Mutating a minibinder against CheD

Target, the probable chemoreceptor glutamine deamidase CheD from Acidobacteriaceae: MADSDRSTSEIYVQPGESHLVEGPAILRTLLGSCVGITFLVPRLEIGALCHPMLPRCPADKVRTIDVHAGRRYVDFAIREMARRLDSHGATRVETIVKIFGGNDVLSVNSDACRPTVGMLNRDSAIRVLEEEGYSISASCLGRSTGMHLTFHTQTGEVLVRRLDTSGSLTPQKALPDIRRHGRTR

Starting minibinder: MKATIIAMRGRKVVEFELEITEEEAYIAREGGEFSEGLKERLRRRLAKYFNGEVNVYVALEEERI

Folding the sequences together gives this model.
Amino acid sequence: MADSDRSTSEIYVQPGESHLVEGPAILRTLLGSCVGITFLVPRLEIGALCHPMLPRCPADKVRTIDVHAGRRYVDFAIREMARRLDSHGATRVETIVKIFGGNDVLSVNSDACRPTVGMLNRDSAIRVLEEEGYSISASCLGRSTGMHLTFHTQTGEVLVRRLDTSGSLTPQKALPDIRRHGRTR
Amino acid sequence: MKATIIAMRGRKVVEFELEITEEEAYIAREGGEFSEGLKERLRRRLAKYFNGEVNVYVALEEERI
Repeated sequence: MADSDRSTSEIYVQPGESHLVEGPAILRTLLGSCVGITFLVPRLEIGALCHPMLPRCPADKVRTIDVHAGRRYVDFAIREMARRLDSHGATRVETIVKIFGGNDVLSVNSDACRPTVGMLNRDSAIRVLEEEGYSISASCLGRSTGMHLTFHTQTGEVLVRRLDTSGSLTPQKALPDIRRHGRTR
Repeated sequence: MKATIIAMRGRKVVEFELEITEEEAYIAREGGEFSEGLKERLRRRLAKYFNGEVNVYVALEEERI
């Protein structure tokens, strides 16, 4: 009975979503080339996680786009979340921001002269966070694999776990004496 | 050690942990035959629970940031 008043919200943040939660929460997501941006306002007990997918909202759409569609874009999602945090009385300096993902999960054989989607996303996020007056307190960007995030709003910790890659990009041949000894439980 | 399993279909997400050996973790890191075999077995076992094909991810090597 008493656990309902102390229960922690558990939310899985889908691609293109932004979630702001008051009170204790655990926010989770999976990142490939998308970025994940965590916002924590300890004084207000607010945590938020944005999972935009594309670096920039087209200029001809930015003024008319539906909020949910806009959250798919890095610049829109960050600016919109900043406004939501403003409405709760949060300041930029008190807001702890961390950024994740923007990974290069596609083949390294792509044209080296062109930026990857992951690079465009992480570069956009850094730029827009700076423009909005946030300092980035920690980052984990540009990995070669996807990542799983678990954001604990009570502690401010973000647990990052490496997703295994499919065999198509990480060759099993790099480990020729693979054994199955631990399968005999 | 433990692997975090993430199973998804649409908006449905289930996460749970499996105990694995260090050798299994090493092989999973490299994306080898074990990782694909584990995911295929999990897809089959979870398909009825999700009423269809499910995407399965294996997550390892927890870091605190």

The site lay mostly on target strands. The binder's C-terminal stretch, from V58 to I65, ran alongside target V158 to D164, held by backbone hydrogen bonds and flanked by salt bridges to target R143, E157 and R161. Nearby, the binder's first two strands lay over target Y12, R28, L30 and H148. Every structure and binding effect described here was computed, and none was measured.

1. Binding with N51S/I65F was predicted to improve. At the end of the binder's last strand, I65 had rested against target F100 and V160. F65 kept those contacts and the backbone bonds to target K98 and V158, and also reached A138, S139 and C140, suggesting that the ring covered this largely nonpolar patch more fully. In a binder loop, N51 had made no lasting contact, and S51 only grazed target P171. The pose shifted, bringing binder A28 and F34 to target T165 while binder S35 and K39 let go of D164. F65 seemed the likelier contributor, although neither mutation was tried alone. Both entered the working design.

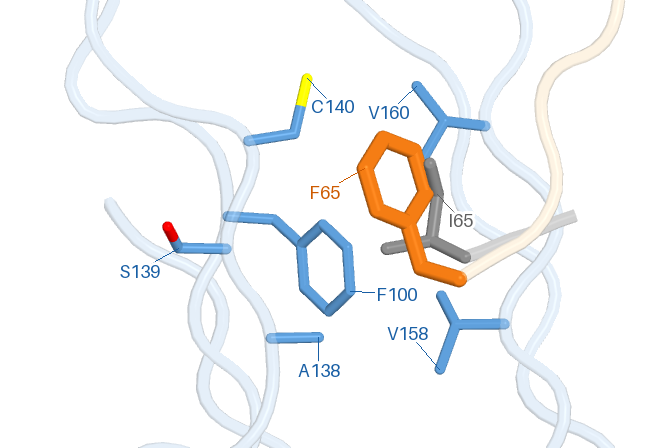
I65F with target F100, A138, S139, C140, V158 and V160, showing the old side chain in gray, the new one in orange and target residues in blue. Dashes in these pictures mark polar contacts in a single prediction; the description keeps to bonds found in a majority of the models.

2. E30K gave what was likely a better binder than the working design. Neither residue at this position in the binder's first helix held a contact with the target, so direct contacts did not explain the gain. Close by, binder G32 and E33 formed backbone hydrogen bonds to target T165, and A28 traded its own for a packing contact. The charge reversal may have helped settle the end of the helix and the following loop. K30 was carried forward.

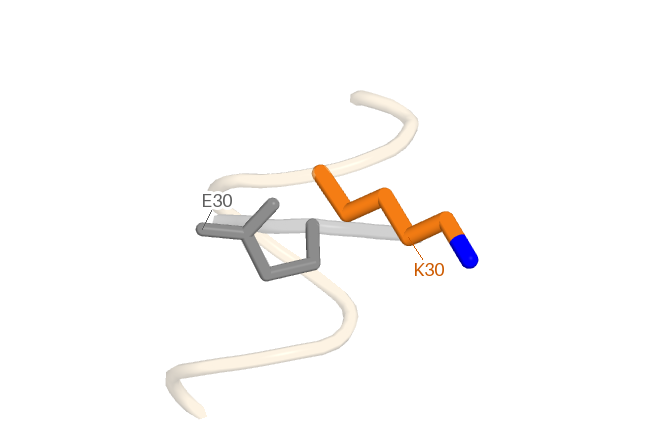
E30K, with no target residue close enough to be drawn.

3. The next candidate was M8R/V13E, modelled as a tighter binder than the working design. On the binder's first strand, R8 lay against target Y12 and L30 just as M8 had. On the second strand, V13 had touched only target Y12, whereas E13 added a salt bridge to R28 and both packing and a hydrogen bond with H148. Binder E15 gave up its hydrogen bond to H148 and paired with target R161. A carboxylate suits a spot between an arginine and a histidine, making E13 a plausible source of the gain, though it was not isolated. Both mutations were kept.

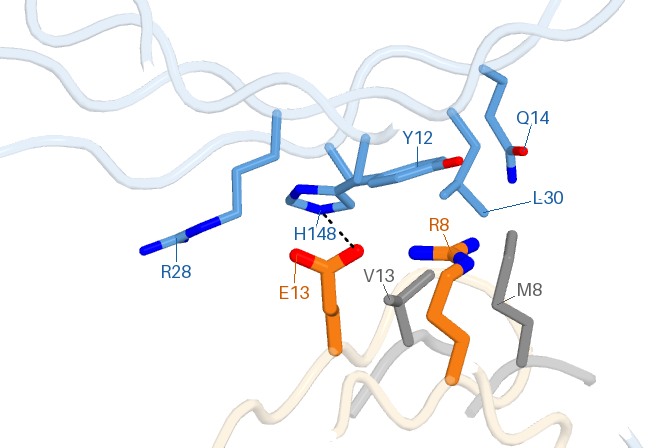
V13E and M8R with target Y12, Q14, R28, L30 and H148.

4. With R44F/L60Y, predicted binding worsened. In the binder's second helix, R44 had only brushed target Q172, and F44 met A174 instead. In the loop before the last strand, Y60 lay against target D164 like L60, but its backbone bonded to R162 in place of D164. Binder A28 and G32 lost their hold on target T165, and binder T4 left R161. The two aromatic rings apparently gained too little to offset those losses, and the working design was unchanged.

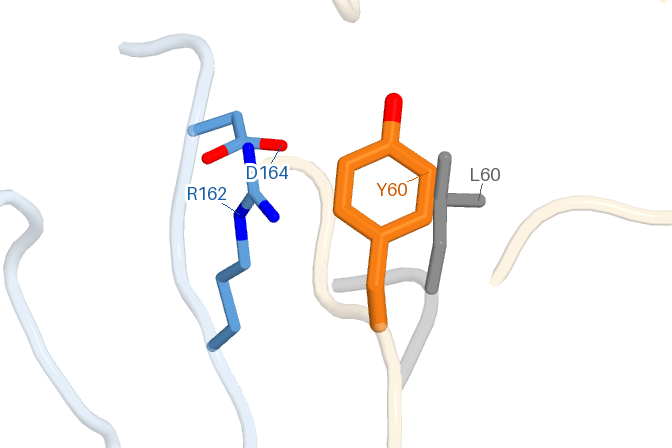
L60Y with target R162 and D164.

5. R29Y/F65N yielded what was likely a far poorer binder than the working design. Y29, in the first helix, replaced a like-charge encounter with target R162 by a packing contact, which looked harmless. N65 retained the backbone bonds and touched target F100, but no longer reached A138, S139, C140 or V160. A small polar amide is a poor cover for such a patch, so this was the more probable cause, although the pair was not separated. Neither mutation was kept.

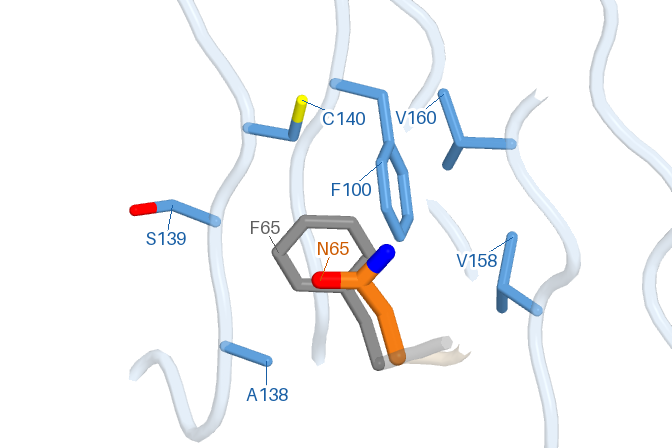
F65N with target F100, A138, S139, C140, V158 and V160.

6. The candidate carrying R29N/E62R was computed to bind much more loosely than the working design. N29 swapped the like-charge approach to target R162 for a hydrogen bond. On the last strand, E62 had lain against target L159 and formed a salt bridge with R161; R62 lost both and put a positive charge beside that arginine. Turning attraction into repulsion was the natural explanation, but a cost from replacing binder R29 could not be excluded. The pair was dropped.

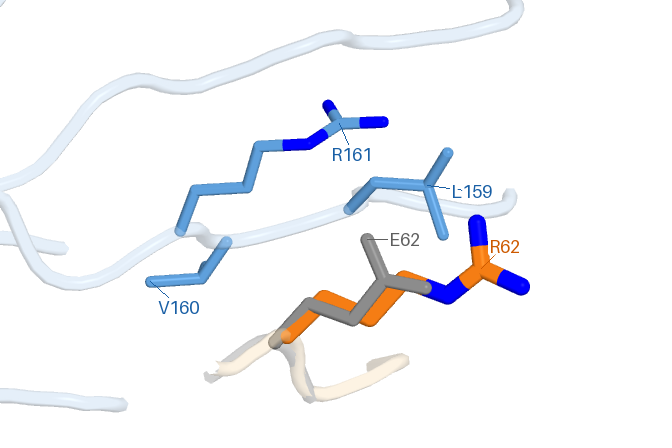
E62R with target L159, V160 and R161.

7. Predicted binding fell sharply with R8M/A28Q. The restored M8 touched target Y12 and L30, as R8 had. In the first helix, Q28 kept alanine's contact with target T165 and added hydrogen bonds to it. However, binder F34 lost target G167, V58 lost T165 and E13 lost its packing against Y12. The longer side chain at 28 may have disturbed the fit around T165, though the reversion at 8 could also have contributed. The extra hydrogen bonds did not make a better design, and neither mutation was retained.

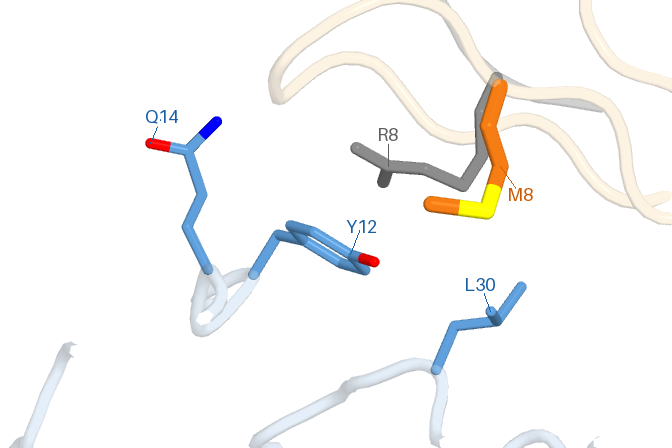
R8M with target Y12, Q14 and L30.

8. G32E/L46I was likely on par with the working design. In the loop after the first helix, E32 preserved glycine's hydrogen bond to target T165, a backbone interaction that needs no particular side chain. In the second helix, I46 met target L169 and P171 as leucine had, consistent with either aliphatic shape being adequate. Binder R43 lost its contact with P171 at no evident net cost. The working design kept G32 and L46.

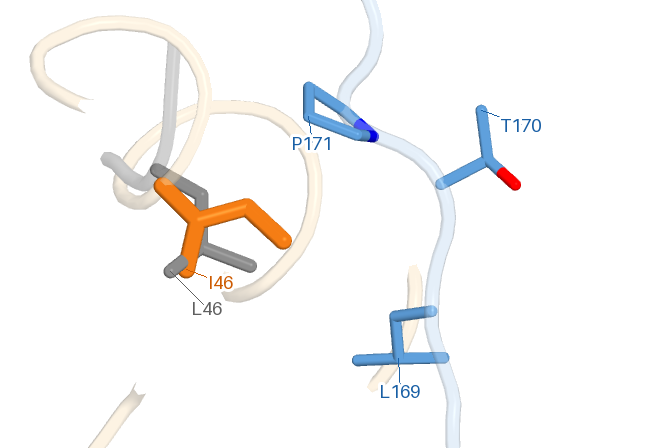
L46I with target L169, T170 and P171.

9. E63R was tried alone, and the binder was predicted to be about as tight as the working design. On the last strand, the salt bridge from E63 to target R143 became a like-charge approach, while the backbone pairing with V160 survived. The bridge therefore seemed to contribute little, perhaps because long, flexible side chains can move apart and remain solvated. E63 stayed.

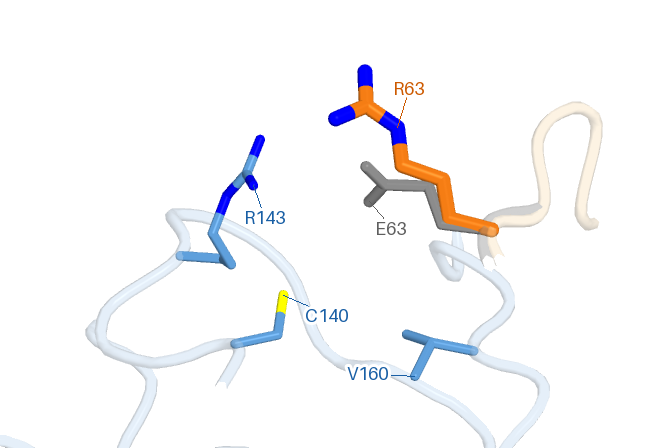
E63R with target C140, R143 and V160.

10. Binding with R8H was expected to hold. The shorter histidine on the first strand still touched target L30 but no longer met Y12. This suggested that neither the Y12 contact nor a full positive charge was essential at binder position 8. With no gain, R8 remained in the working design.

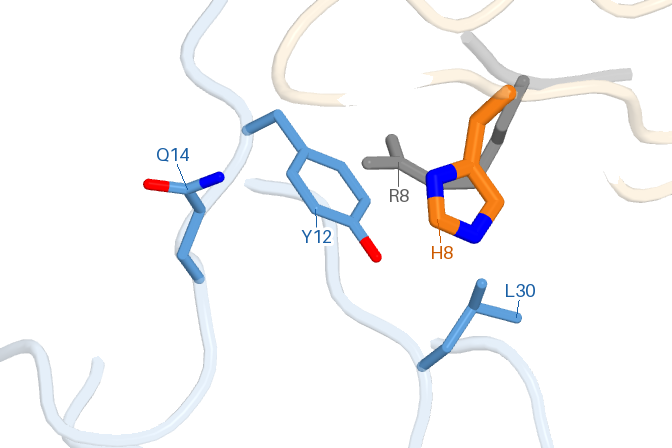
R8H with target Y12, Q14 and L30.

11. E63P produced what was likely a much poorer binder than the working design. P63 lost the salt bridge to target R143, touched V160 and kept a backbone bond to it. Since candidate 9 had tolerated losing that bridge, the backbone was the better suspect: proline has no amide hydrogen and restricts the shape of a strand. In keeping with that, binder E61 lost its backbone pairing with target R162, F65 lost A138, and the more distant E13 lost its bridge to R28. The mutation was discarded.

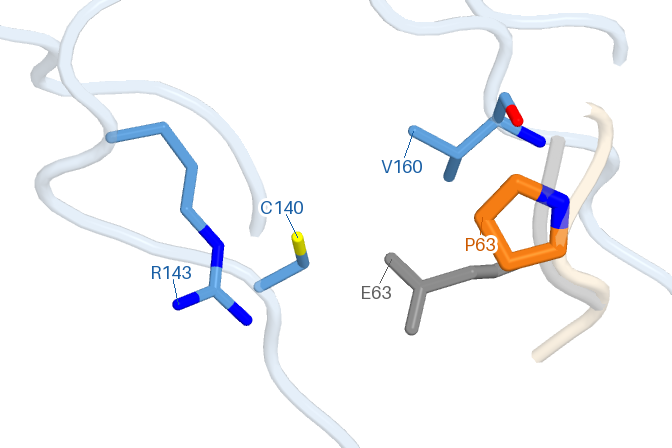
E63P with target C140, R143 and V160.

12. The candidate with T4Y was modelled as binding about as tightly as the working design. On the first strand, tyrosine lay against target R161 as threonine had, so the larger ring found no new partner. Binder E63 gained a salt bridge to target R162, while E61 lost its backbone pairing there, R11 lost its bond to Y12 and A28 left T165. These changes apparently balanced, and T4 was retained.

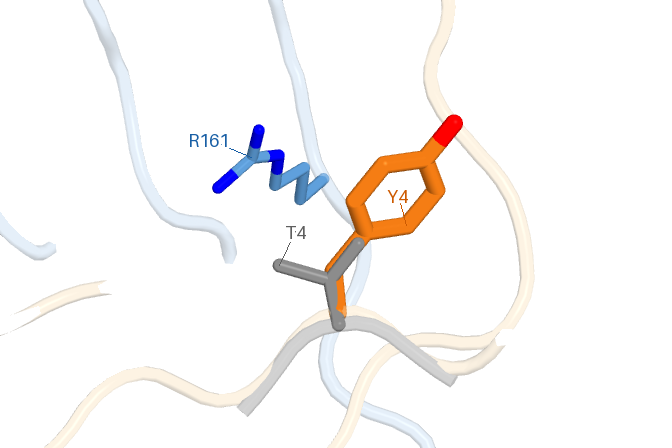
T4Y with target R161.

13. With A47R/E63S, predicted binding held. In the second helix, A47 had only skimmed target P171 and Q172, and R47 made fuller contact with P171. Around it, binder R43 lost target Q172, and V54 took over from L46 against target L169. S63 gave up the bridge to target R143 but kept the backbone pairing with V160, again suggesting that strand geometry mattered more than charge at this position. Neither mutation was adopted.

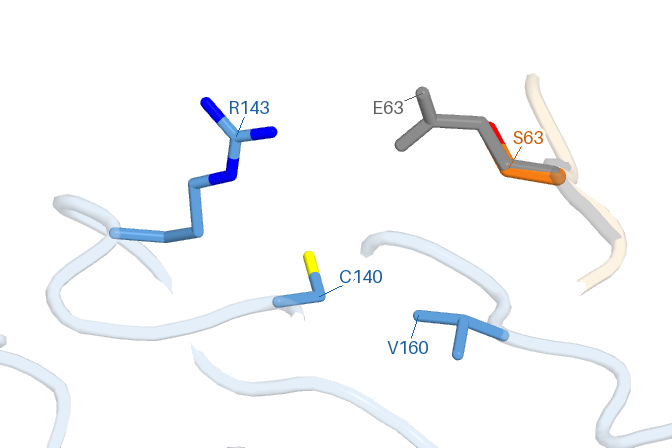
E63S with target C140, R143 and V160.

14. A59E/E63R was likely a far poorer binder than the working design. R63 again sat near target R143 with its backbone paired to V160. Because that mutation had been neutral alone, the loss pointed to A59E, by itself or in combination. On the third strand, E59 touched target R161 as alanine had but formed no salt bridge. Binder L60 gained contacts with target R162 and L163, while T4 lost R161, E13 its bridge to R28, and A28 its contact with T165. The spot probably had too little room for a large charged group, and the pair was not kept.

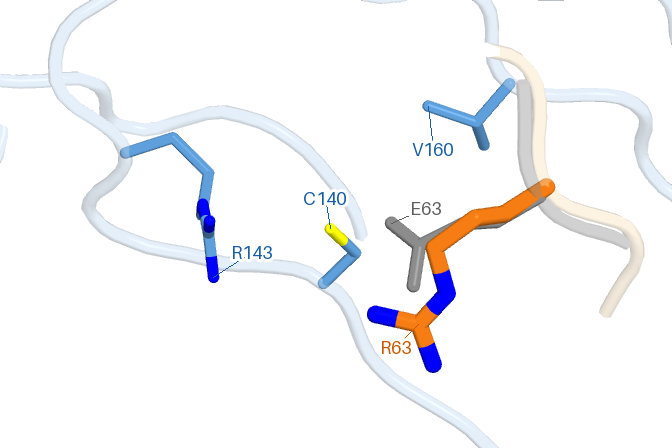
E63R with target C140, R143 and V160.

15. A28K/F65W gave a binder computed to be much looser than the working design. K28 formed a salt bridge with target D164 and a hydrogen bond to the backbone of T165, but binder G32 and F34 both lost T165. W65 kept most of phenylalanine's contacts, missing target A138. As in candidate 7, a longer residue at 28 came with disruption around T165, though the bulkier indole may also have fitted less well. The working design stood.

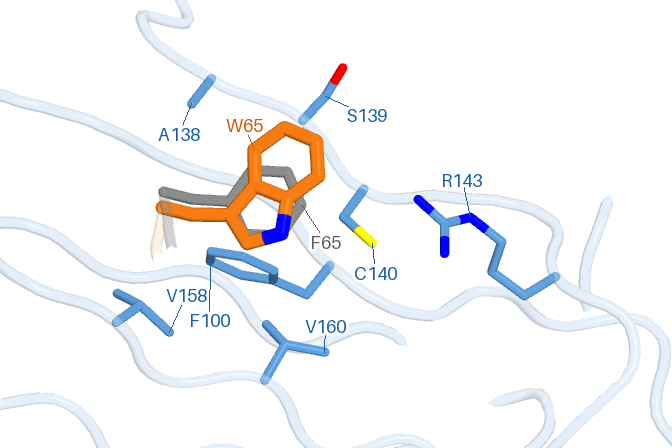
F65W with target F100, A138, S139, C140, R143, V158 and V160.

16. Binding with E15L/S51P was predicted to worsen. On the second strand, L15 gave up glutamate's salt bridge to target R161 and made only glancing contact with it and H148. In the loop, P51 lost serine's faint contact with target P171. The pose shifted, with binder A28, G32 and F34 all leaving target T165, although K39 regained a bridge to D164. Either the missing charge or the stiffer loop could have been responsible, and neither mutation was kept.

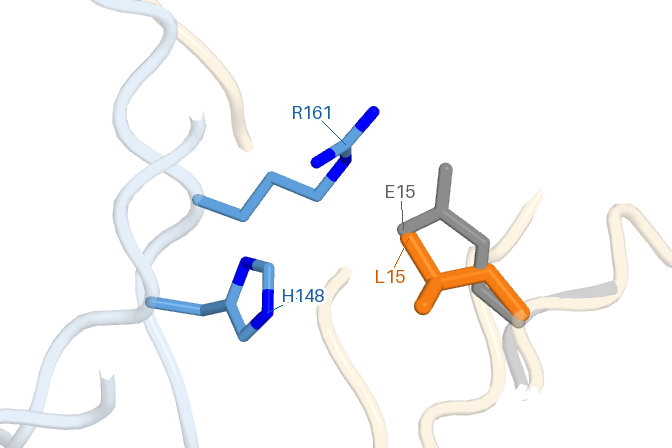
E15L with target H148 and R161, the old binder laid onto the new pose.

The best design overall was candidate 3, carrying M8R/V13E/E30K/N51S/I65F. It was predicted to bind far better than the starting minibinder, with a confidently modelled interface.

Final minibinder: MKATIIARRGRKEVEFELEITEEEAYIARKGGEFSEGLKERLRRRLAKYFSGEVNVYVALEEERF

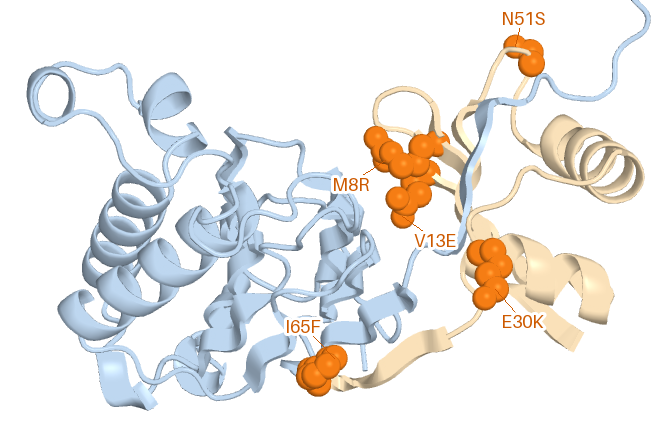
The whole final complex, with the target in pale blue, the binder in pale orange and side chains that differ from the start as orange spheres.

The predictions favored a binder that paired its backbone with the target from V158 to L169, through binder V54, V56, V58, E61, E63 and F65. Position 63 accepted glutamate, arginine or serine, but not proline. Phenylalanine was preferred at 65, over target F100, A138 to C140 and V160; designs with asparagine or tryptophan there fared much worse, each alongside a second mutation.

The modelled interface also favored acidic residues at binder 13, facing target R28 and H148, and at 15 and 62, facing R161, although this evidence came from paired mutations. Small residues appeared best at binder 28 and 59, beside target T165 and R161, and either leucine or isoleucine served at 46 against L169 and P171. Lysine was preferred to glutamate at 30 despite making no direct contact, while positions 4 and 8 tolerated substitution. The features to avoid, by these predictions, were proline in the pairing strand, a positive charge at 62, and long side chains at 28 or 59, even when they offered new polar contacts.